# Mutating an antibody against carbon monoxide dehydrogenase operon G protein

The starting design was an antibody Fv directed at carbon monoxide dehydrogenase operon G protein from Rhodobacterales. All structures and outcomes here came from computation rather than experiment.

Target: MELSGSRVIAADIDAVWAHLNNPDTLRACIPGCEELTGSPEEGFAATVKQKVGPVSATFKGEVTLENVIPGQSYTIVGEGKGGVAGFAKGSADVVLATVEGGTALTYNATAKVGGKLAQLGNRIIGGFAKKMADQFFERFQQTVEGTDA

Starting Fv: VH: DVQLQESGPSLVKPSQTLSLTCSVTGDSITSGSWSWIRKFPGNRLEYMGYVRYSGSTRYNPSLKSRISITRDTSKNQYYLDLNSVTTEDTATYYCANHGRAYWGQGTLVTVSA VL: DIVLTQSPATLSVTPGNSVSLSCRASQSIYKFLHWYQQKSHESPRLLIKYATILESGIPSRFSGSGSGTDFTLSINSVETEDFGMYFCQQNNVPPATFGGGTKLEIK

Backbone model:
């Protein structure tokens, strides 16, 4: 399934790019994230606790950054496994551009799930995926705009 | 280009409130974040706090009970109030924009009886 | 608060030589480290942002490196106008904090 969105973040593009690669920012912005370690160069190991409808699980997985054009764009690629709940895989193309008022951040993402999660159906999974993306980028915008100037 | 200018008294008595104005031209304070920074004798710099485009503020915890940063968007000005000053608040006070690419020239405030 | 330790406190150099100034953070600040120059009777001047990015209008003899806790400002072939104070500043962990400074002076 696919989803996209955009936001204008009131900060310059160098600040936004720095935050997109900061493990502390990413840890704070991922809903349910209990642990995130690693680096942009090596990838990240993550532990995320989530509930999708009646299905609850702690997902363990990794996130890597690919097709990196510094200060401009990259692709986030992630996957995680939650035992009996199943698995989740996804990628997101993230693009930055300087605009009036700050930096426009645009993303286009795809996601796939399996196991019990897949049994919930496209409507529930799609709603959850959109909620997660919206929460991530809301927290991200608040973090970037709240960093001491 | 963006220009910032501090103004206010150069001498304040202990226990009074230090009040400064930053006047901004070339950009709107309803965009980005706008900060106060001070430099003590002996070259120590301290980040005091900021006001965001939304009007929300964040303060250095060491000052939180004494500091207030406010703004007047119609004048494109933002303000520092520091309550209950002591001689240890003697410093050069600077205002700066988001990213600190532009600073005011600084104003020395002496706290002395 | 994050403590930034700058060393040396004073660095004497003959113009034309190259120097490196150190800034060490008490915990990881990733790349959220910025360098400023302050000459006598002037406001701070931003040189390097996010550890490695040269600010527009700053001479290319200035460069920055590092990530995590250890950061370096390098000045290749120091010129007479480069003498003054240098400060590092972090804004990864609130509150933002500054280093104690390095004085660059003529030998």
């Amino acid at each position: 399934m696919e989803l996209s969105g955009s936001r204008v973040i009131a900060a310059d593009i160098d600040a936004v790019w720095a935050h997109l690669n900061n493990p502390d920012t990413l840890r704070a912005c991922i809903p349910g994230c209990e642990e995130l370690t690693g680096s942009p160069e090596e990838g990240f190991a993550a532990t995320v606790k989530q509930k999708v409808g009646p299905v609850s699980a702690t997902f363990k997985g990794e996130v890597t950054l690919e097709n990196v054009i510094p200060g401009q764009s990259y692709t986030i690629v992630g996957e995680g496994k939650g035992g009996v709940a199943g698995f989740a895989k996804g990628s997101a193309d993230v693009v930055l551009a300087t605009v009036e008022g700050g930096t426009a951040l645009t993303y286009n993402a795809t996601a796939k799930v399996g196991g019990k999660l897949a049994q919930l159906g496209n409507r529930i999974i799609g709603g959850f995926a959109k909620k997660m993306a919206d929460q991530f980028f809301e927290r991200f915008q608040q973090t970037v705009e709240g960093t001491d100037a | 280009d963006v220009q910032l200018q501090e103004s206010g008294p150069s001498l304040v008595k202990p226990s009074q409130t230090l009040s400064l104005t930053c006047s901004v031209t070339g950009d709107s304070i309803t965009s980005g974040s706008w900060s106060w920074i001070r430099k003590f004798p002996g070259n120590r710099l301290e980040y005091m706090g900021y006001v965001r485009y939304s009007g929300s503020t964040r303060y250095n915890p060491s000052l939180k009970s004494r500091i207030s940063i406010t703004r007047d968007t119609s004048k494109n000005q933002y303000y520092l109030d520091l309550n209950s000053v002591t001689t240890e608040d003697t410093a050069t006070y600077y205002c700066a924009n988001h990213g600190r690419a532009y600073w005011g020239q600084g104003t020395l405030v002496t706290v002395s009886a | 608060d994050i403590v930034l330790t700058q060393s040396p406190a004073t660095l004497s150099v003959t113009p034309g030589n190259s120097v490196s100034l150190s800034c060490r953070a008490s915990q990881s600040i990733y790349k959220f480290l910025h360098w400023y120059q302050q000459k006598s009777h002037e406001s701070p001047r931003l040189l390097i942002k996010y550890a490695t990015i040269l600010e527009s209008g700053i001479p290319s003899r200035f460069s920055g490196s590092g990530s995590g806790t250890d950061f370096t400002l390098s000045i290749n072939s120091v010129e007479t106008e480069d003498f003054g104070m240098y400060f590092c500043q972090q804004n990864n962990v609130p509150p933002a904090t500054f280093g104690g400074g390095t004085k660059l002076e003529i030998k």

Antibody residues carry H: or L: for the heavy or light chain and are numbered sequentially along each. Target residues have no prefix.

The light chain lay along the target helix bearing Asp14, Ala15 and Ala18, reaching on to Asn22 and Asp24. The heavy chain mainly held the target's C-terminal stretch, from helical Glu145 to the tail ending at Ala149. Each step mutated the parent sequence, meaning the best design so far, and was compared with it.

## 1. H:Tyr53Ile and H:Arg100Lys

H:Tyr53Ile with H:Arg100Lys: predicted to be a worse binder. In CDR-H2, H:Tyr53 had rested against Ala10 and Glu145, hydrogen-bonding to the latter. In CDR-H3, H:Arg100 had bonded to the Ala149 backbone. Isoleucine cannot replace the tyrosine's bond, and lysine has fewer donors than arginine, but the variant could not be placed reliably and either change could have been responsible.

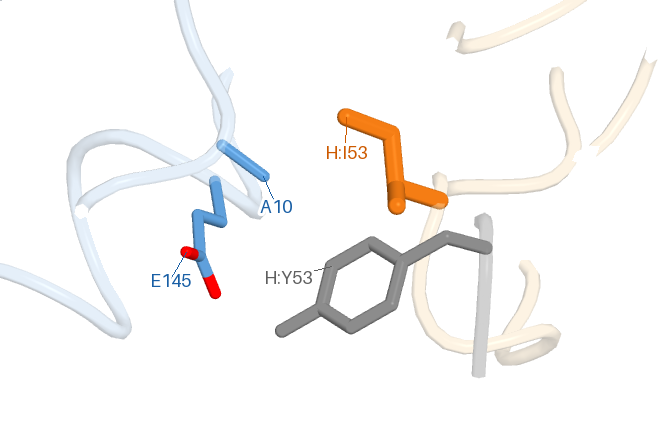
H:Tyr53Ile near Ala10 and Glu145, with the variant overlaid on the earlier pose, the old side chain gray, the new one orange and target residues blue. Only one of the repeated predictions is pictured each time, with dashes for its possible hydrogen bonds; a bond that most other predictions lack is treated as absent in the text.

## 2. L:Tyr30Leu

Bearing L:Tyr30Leu, the antibody was predicted to bind much less strongly. This CDR-L1 tyrosine had covered Asn21 and Asn22 and hydrogen-bonded to the Asn21 backbone. With leucine, the model found no convincing arrangement, suggesting that a shorter, branched side chain was a poor substitute on this surface.

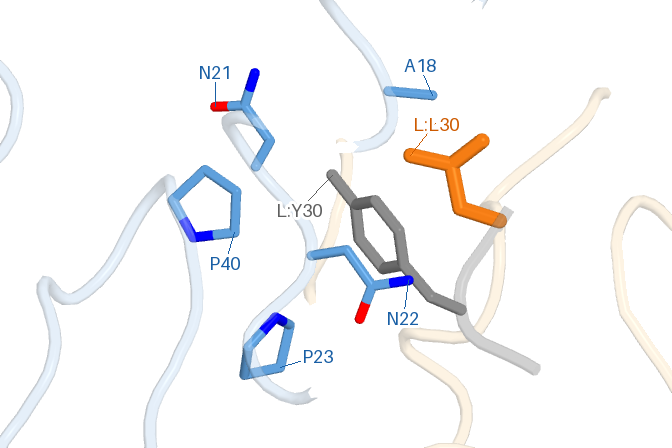
L:Tyr30Leu beside Asn21, Asn22 and Pro23.

## 3. H:Gly99Ser and L:Tyr30Phe

Our calculations indicated that H:Gly99Ser with L:Tyr30Phe greatly favored complex formation, and the pair entered the parent sequence. L:Phe30 gave up the backbone hydrogen bond but stayed against Asn21 and Asn22, and also reached Pro23 and Pro40. Prolines pack well against aromatic faces, so the ring was probably what leucine had lacked.

Position H:99, in CDR-H3, went from grazing Ala149 to grazing Asp12. Elsewhere, H:Tyr47 gained contact with Ala149, while H:Arg58 bonded to the Gly146 backbone and formed a salt bridge with Asp148. Neither mutation could be credited alone.

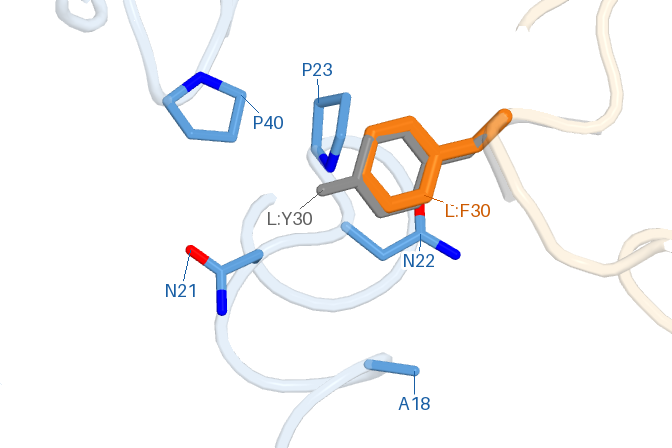
L:Tyr30Phe with Asn21, Asn22, Pro23 and Pro40.

## 4. H:Arg52Leu

H:Arg52Leu: predicted to be a better binder, and carried forward. This CDR-H2 arginine had originally formed a salt bridge with Glu145, but in the parent sequence it merely leaned on that residue. Leucine kept the contact, perhaps supplying the same packing with less flexibility and no unpaired charge. The gain came even though H:Arg58 and L:Asn91 lost interactions with Asp148.

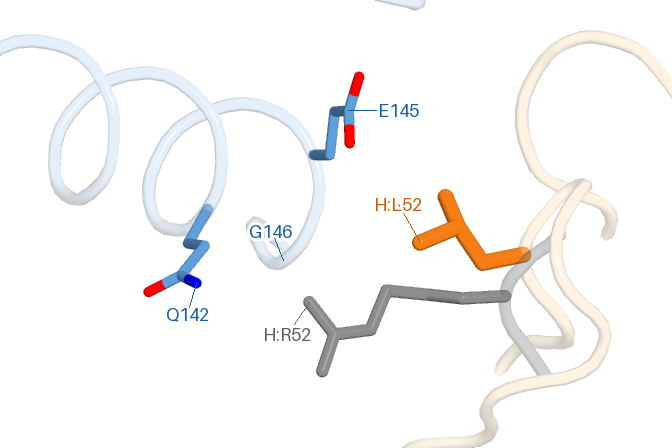
H:Arg52Leu next to Gln142, Glu145 and Gly146.

## 5. H:Ser35Phe and H:Tyr53Glu

With H:Ser35Phe and H:Tyr53Glu, the antibody was expected to bind far more weakly. No dependable complex emerged. H:Ser35, in CDR-H1, had only brushed Ala149, and phenylalanine may have been too bulky there. Glutamate at H:53 would also have put a negative charge beside Glu145, where tyrosine had offered a hydrogen bond.

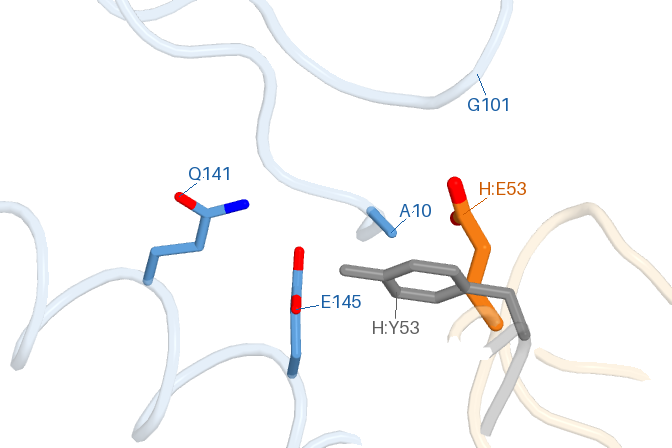
H:Tyr53Glu near Ala10, Gln141 and Glu145.

## 6. H:His98Gly

The calculations found H:His98Gly roughly neutral toward complex formation, and it was not adopted. Histidine and glycine alike made only glancing contact with Ala149, so this CDR-H3 side chain apparently contributed little in that parent sequence.

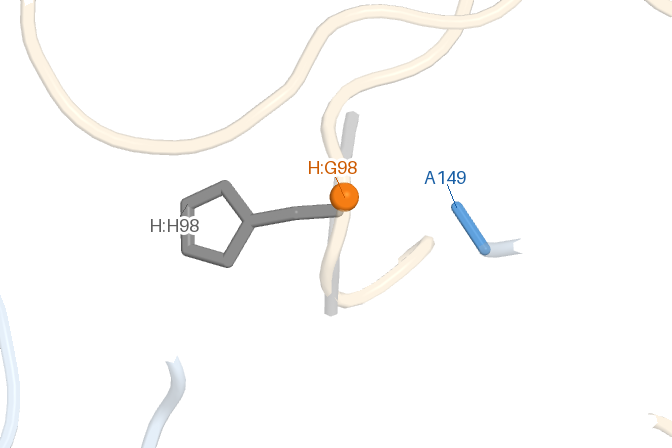
H:His98Gly near Ala149.

## 7. H:Gly32Asp and H:His98Asn

H:Gly32Asp with H:His98Asn: a much worse binder, by prediction. The original residues had lightly touched Ala10 and Ala149, respectively, and neither replacement kept a steady contact. Meanwhile, H:Leu52 lost its packing on Glu145 and H:Tyr53 its hydrogen bond. Since H:98 had tolerated glycine, the new CDR-H1 aspartate beside an acidic target surface was a plausible cause, though it was not tested alone.

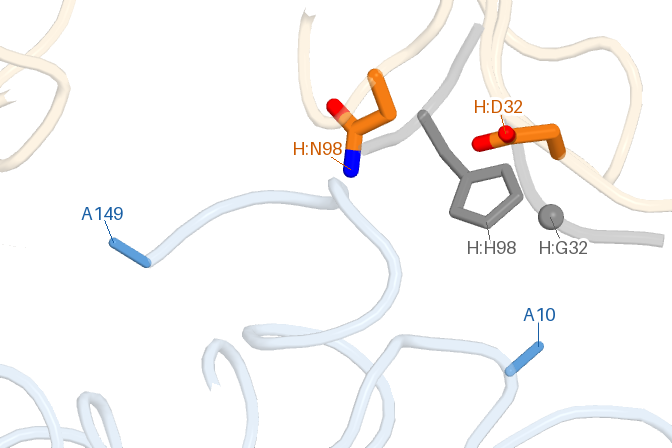
H:Gly32Asp and H:His98Asn with Ala10 and Ala149.

## 8. H:Leu52His and L:Phe32Asn

Carrying H:Leu52His and L:Phe32Asn, the antibody bound far less strongly in the model. H:His52 kept the packing on Glu145 and added a hydrogen bond. In CDR-L1, L:Asn32 bonded to Asn22 but surrendered the phenylalanine's packing on Ala18, His19 and Asn22. Tail contacts also shifted, with H:Tyr47 and H:Arg58 losing backbone bonds. The new polar contacts may have been poor compensation, since exposed groups can bond just as readily to water.

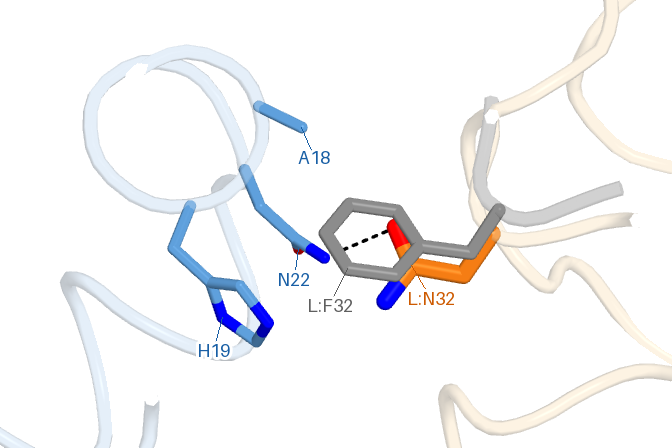
L:Phe32Asn facing Ala18, His19 and Asn22.

## 9. L:Phe32Trp and L:Pro95Ile

Our calculations showed L:Phe32Trp with L:Pro95Ile strongly disfavoring the complex. The variant's placement was uncertain. Tryptophan may have overfilled the space against Ala18, His19 and Asn22. Alternatively, replacing L:Pro95, which had only skimmed Asp148, may have altered the shape of CDR-L3.

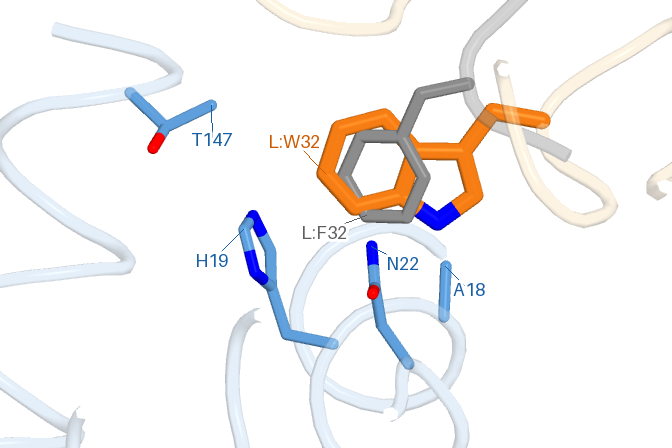
L:Phe32Trp near Ala18, His19, Asn22 and Thr147.

## 10. H:Tyr50Lys and H:Ser54Asn

H:Tyr50Lys with H:Ser54Asn: computed to be a better binder, so both CDR-H2 changes joined the parent sequence. H:Tyr50 had packed against Gly146 and Asp148 and bonded to the Gly146 backbone. Lysine instead bonded to the backbone of Glu145 and Thr147. A positive charge plausibly suited this spot, where a helix ends with exposed carbonyls and runs into an acidic tail.

H:Tyr47 lost its bond to Ala149. Neither residue at H:54 held a steady target contact, although an indirect contribution remained possible.

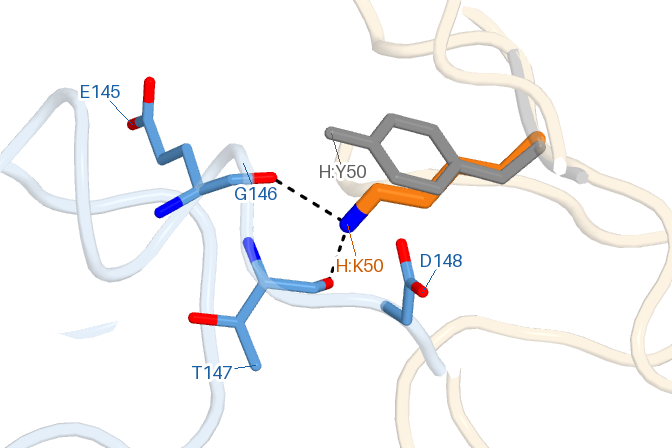
H:Tyr50Lys alongside Glu145, Gly146, Thr147 and Asp148.

## 11. H:Arg100Val and L:Asn92Lys

Bearing H:Arg100Val and L:Asn92Lys, the antibody had much weaker predicted binding. Valine preserved the arginine's packing on Ala149. In CDR-L3, lysine replaced the asparagine's hydrogen bonds to Asn22 and Asp24 with packing and a salt bridge to Asp24 alone. L:Gln89 also lost a bond to the Ala149 backbone. The salt bridge apparently could not offset these losses or the removal of a positive charge near the tail.

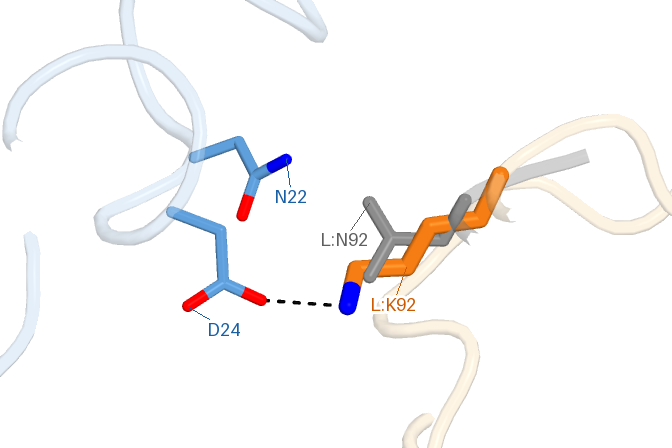
L:Asn92Lys with Asn22 and Asp24.

## 12. H:Lys50Leu and L:Asn92Tyr

By our calculations, H:Lys50Leu with L:Asn92Tyr heavily disfavored association. No trustworthy pose was obtained. Leucine could not reproduce the lysine's bonds to Glu145 and Thr147, and tyrosine was probably too long to bridge Asn22 and Asp24 as asparagine had.

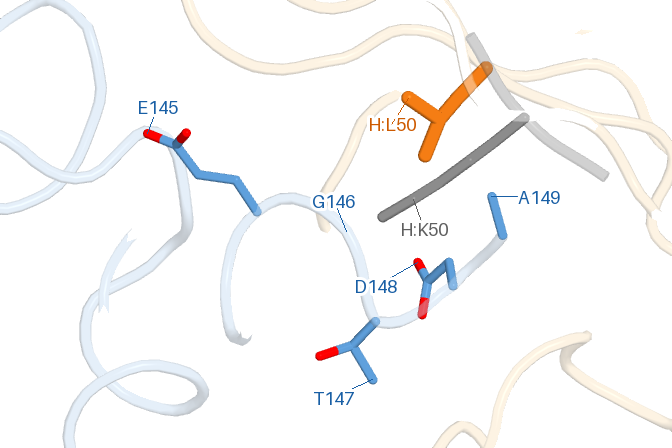
H:Lys50Leu beside the stretch from Glu145 to Ala149.

## 13. H:Tyr53Phe

H:Tyr53Phe: expected to be a worse binder. The ring still lay against Ala10 and Glu145, but the hydrogen bond to Glu145 disappeared. Because only the hydroxyl had been removed, this was good evidence that the bond mattered, in contrast to the one at L:30.

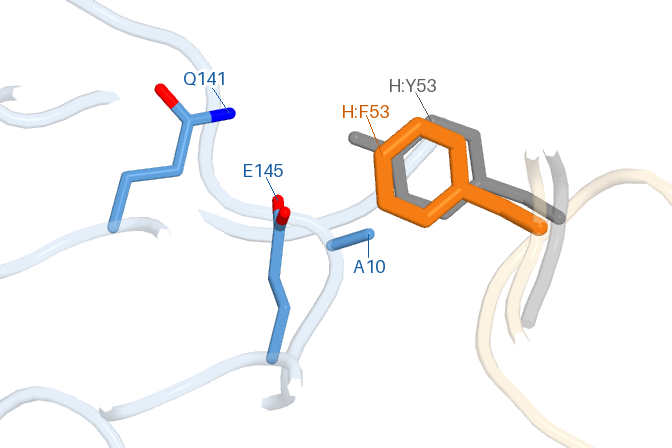
H:Tyr53Phe with Ala10, Gln141 and Glu145.

## 14. H:Tyr53Trp and L:Tyr50Arg

With H:Tyr53Trp and L:Tyr50Arg, modelled binding became much weaker. The complex could not be positioned with confidence. Tryptophan lacked the hydroxyl that had met Glu145. In CDR-L2, arginine removed a ring that had lain across Asp14, Ala15 and Ala18, a partly nonpolar patch that may have suited it poorly despite the nearby acids.

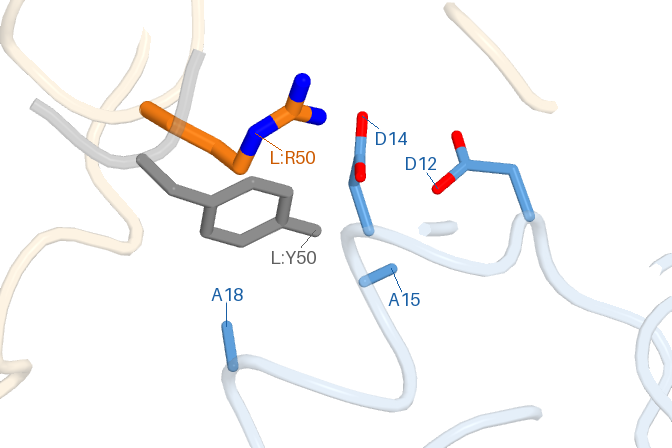
L:Tyr50Arg near Asp12, Asp14, Ala15 and Ala18.

## What this target wants from a binder

The best design came from step 10 and combined H:Tyr50Lys, H:Arg52Leu, H:Ser54Asn, H:Gly99Ser and L:Tyr30Phe. It had a confidently modelled interface and was predicted to bind far better than the start.

Final Fv: VH: DVQLQESGPSLVKPSQTLSLTCSVTGDSITSGSWSWIRKFPGNRLEYMGKVLYNGSTRYNPSLKSRISITRDTSKNQYYLDLNSVTTEDTATYYCANHSRAYWGQGTLVTVSA VL: DIVLTQSPATLSVTPGNSVSLSCRASQSIFKFLHWYQQKSHESPRLLIKYATILESGIPSRFSGSGSGTDFTLSINSVETEDFGMYFCQQNNVPPATFGGGTKLEIK

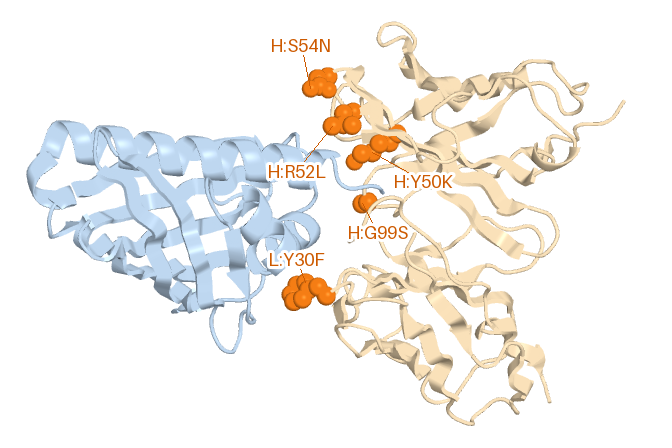
The final complex, with the target pale blue, the antibody pale orange and side chains that differ from the start as orange spheres.

On the light-chain side, the predictions favored aromatic rings over the target surface from Asp14 to Pro23: phenylalanine at L:30 and L:32, and tyrosine at L:50. Polar partners flanked them, with L:Lys49 pairing with Asp14 and L:Asn92 bridging Asn22 and Asp24.

Around Glu145, they favored leucine packing at H:52 and tyrosine, hydroxyl included, at H:53. The backbone from there to Ala149 was held by hydrogen-bonding side chains at H:Lys50, H:Arg58, L:Gln89 and L:Asn91, with H:Tyr47 and H:Arg100 packed against the tail.

The predictions argued against losing the ring at L:30 or the hydroxyl at H:53. More tentatively, since these changes came in pairs, they discouraged adding acids near Ala10 and Glu145, resizing L:Phe32, and lengthening L:Asn92.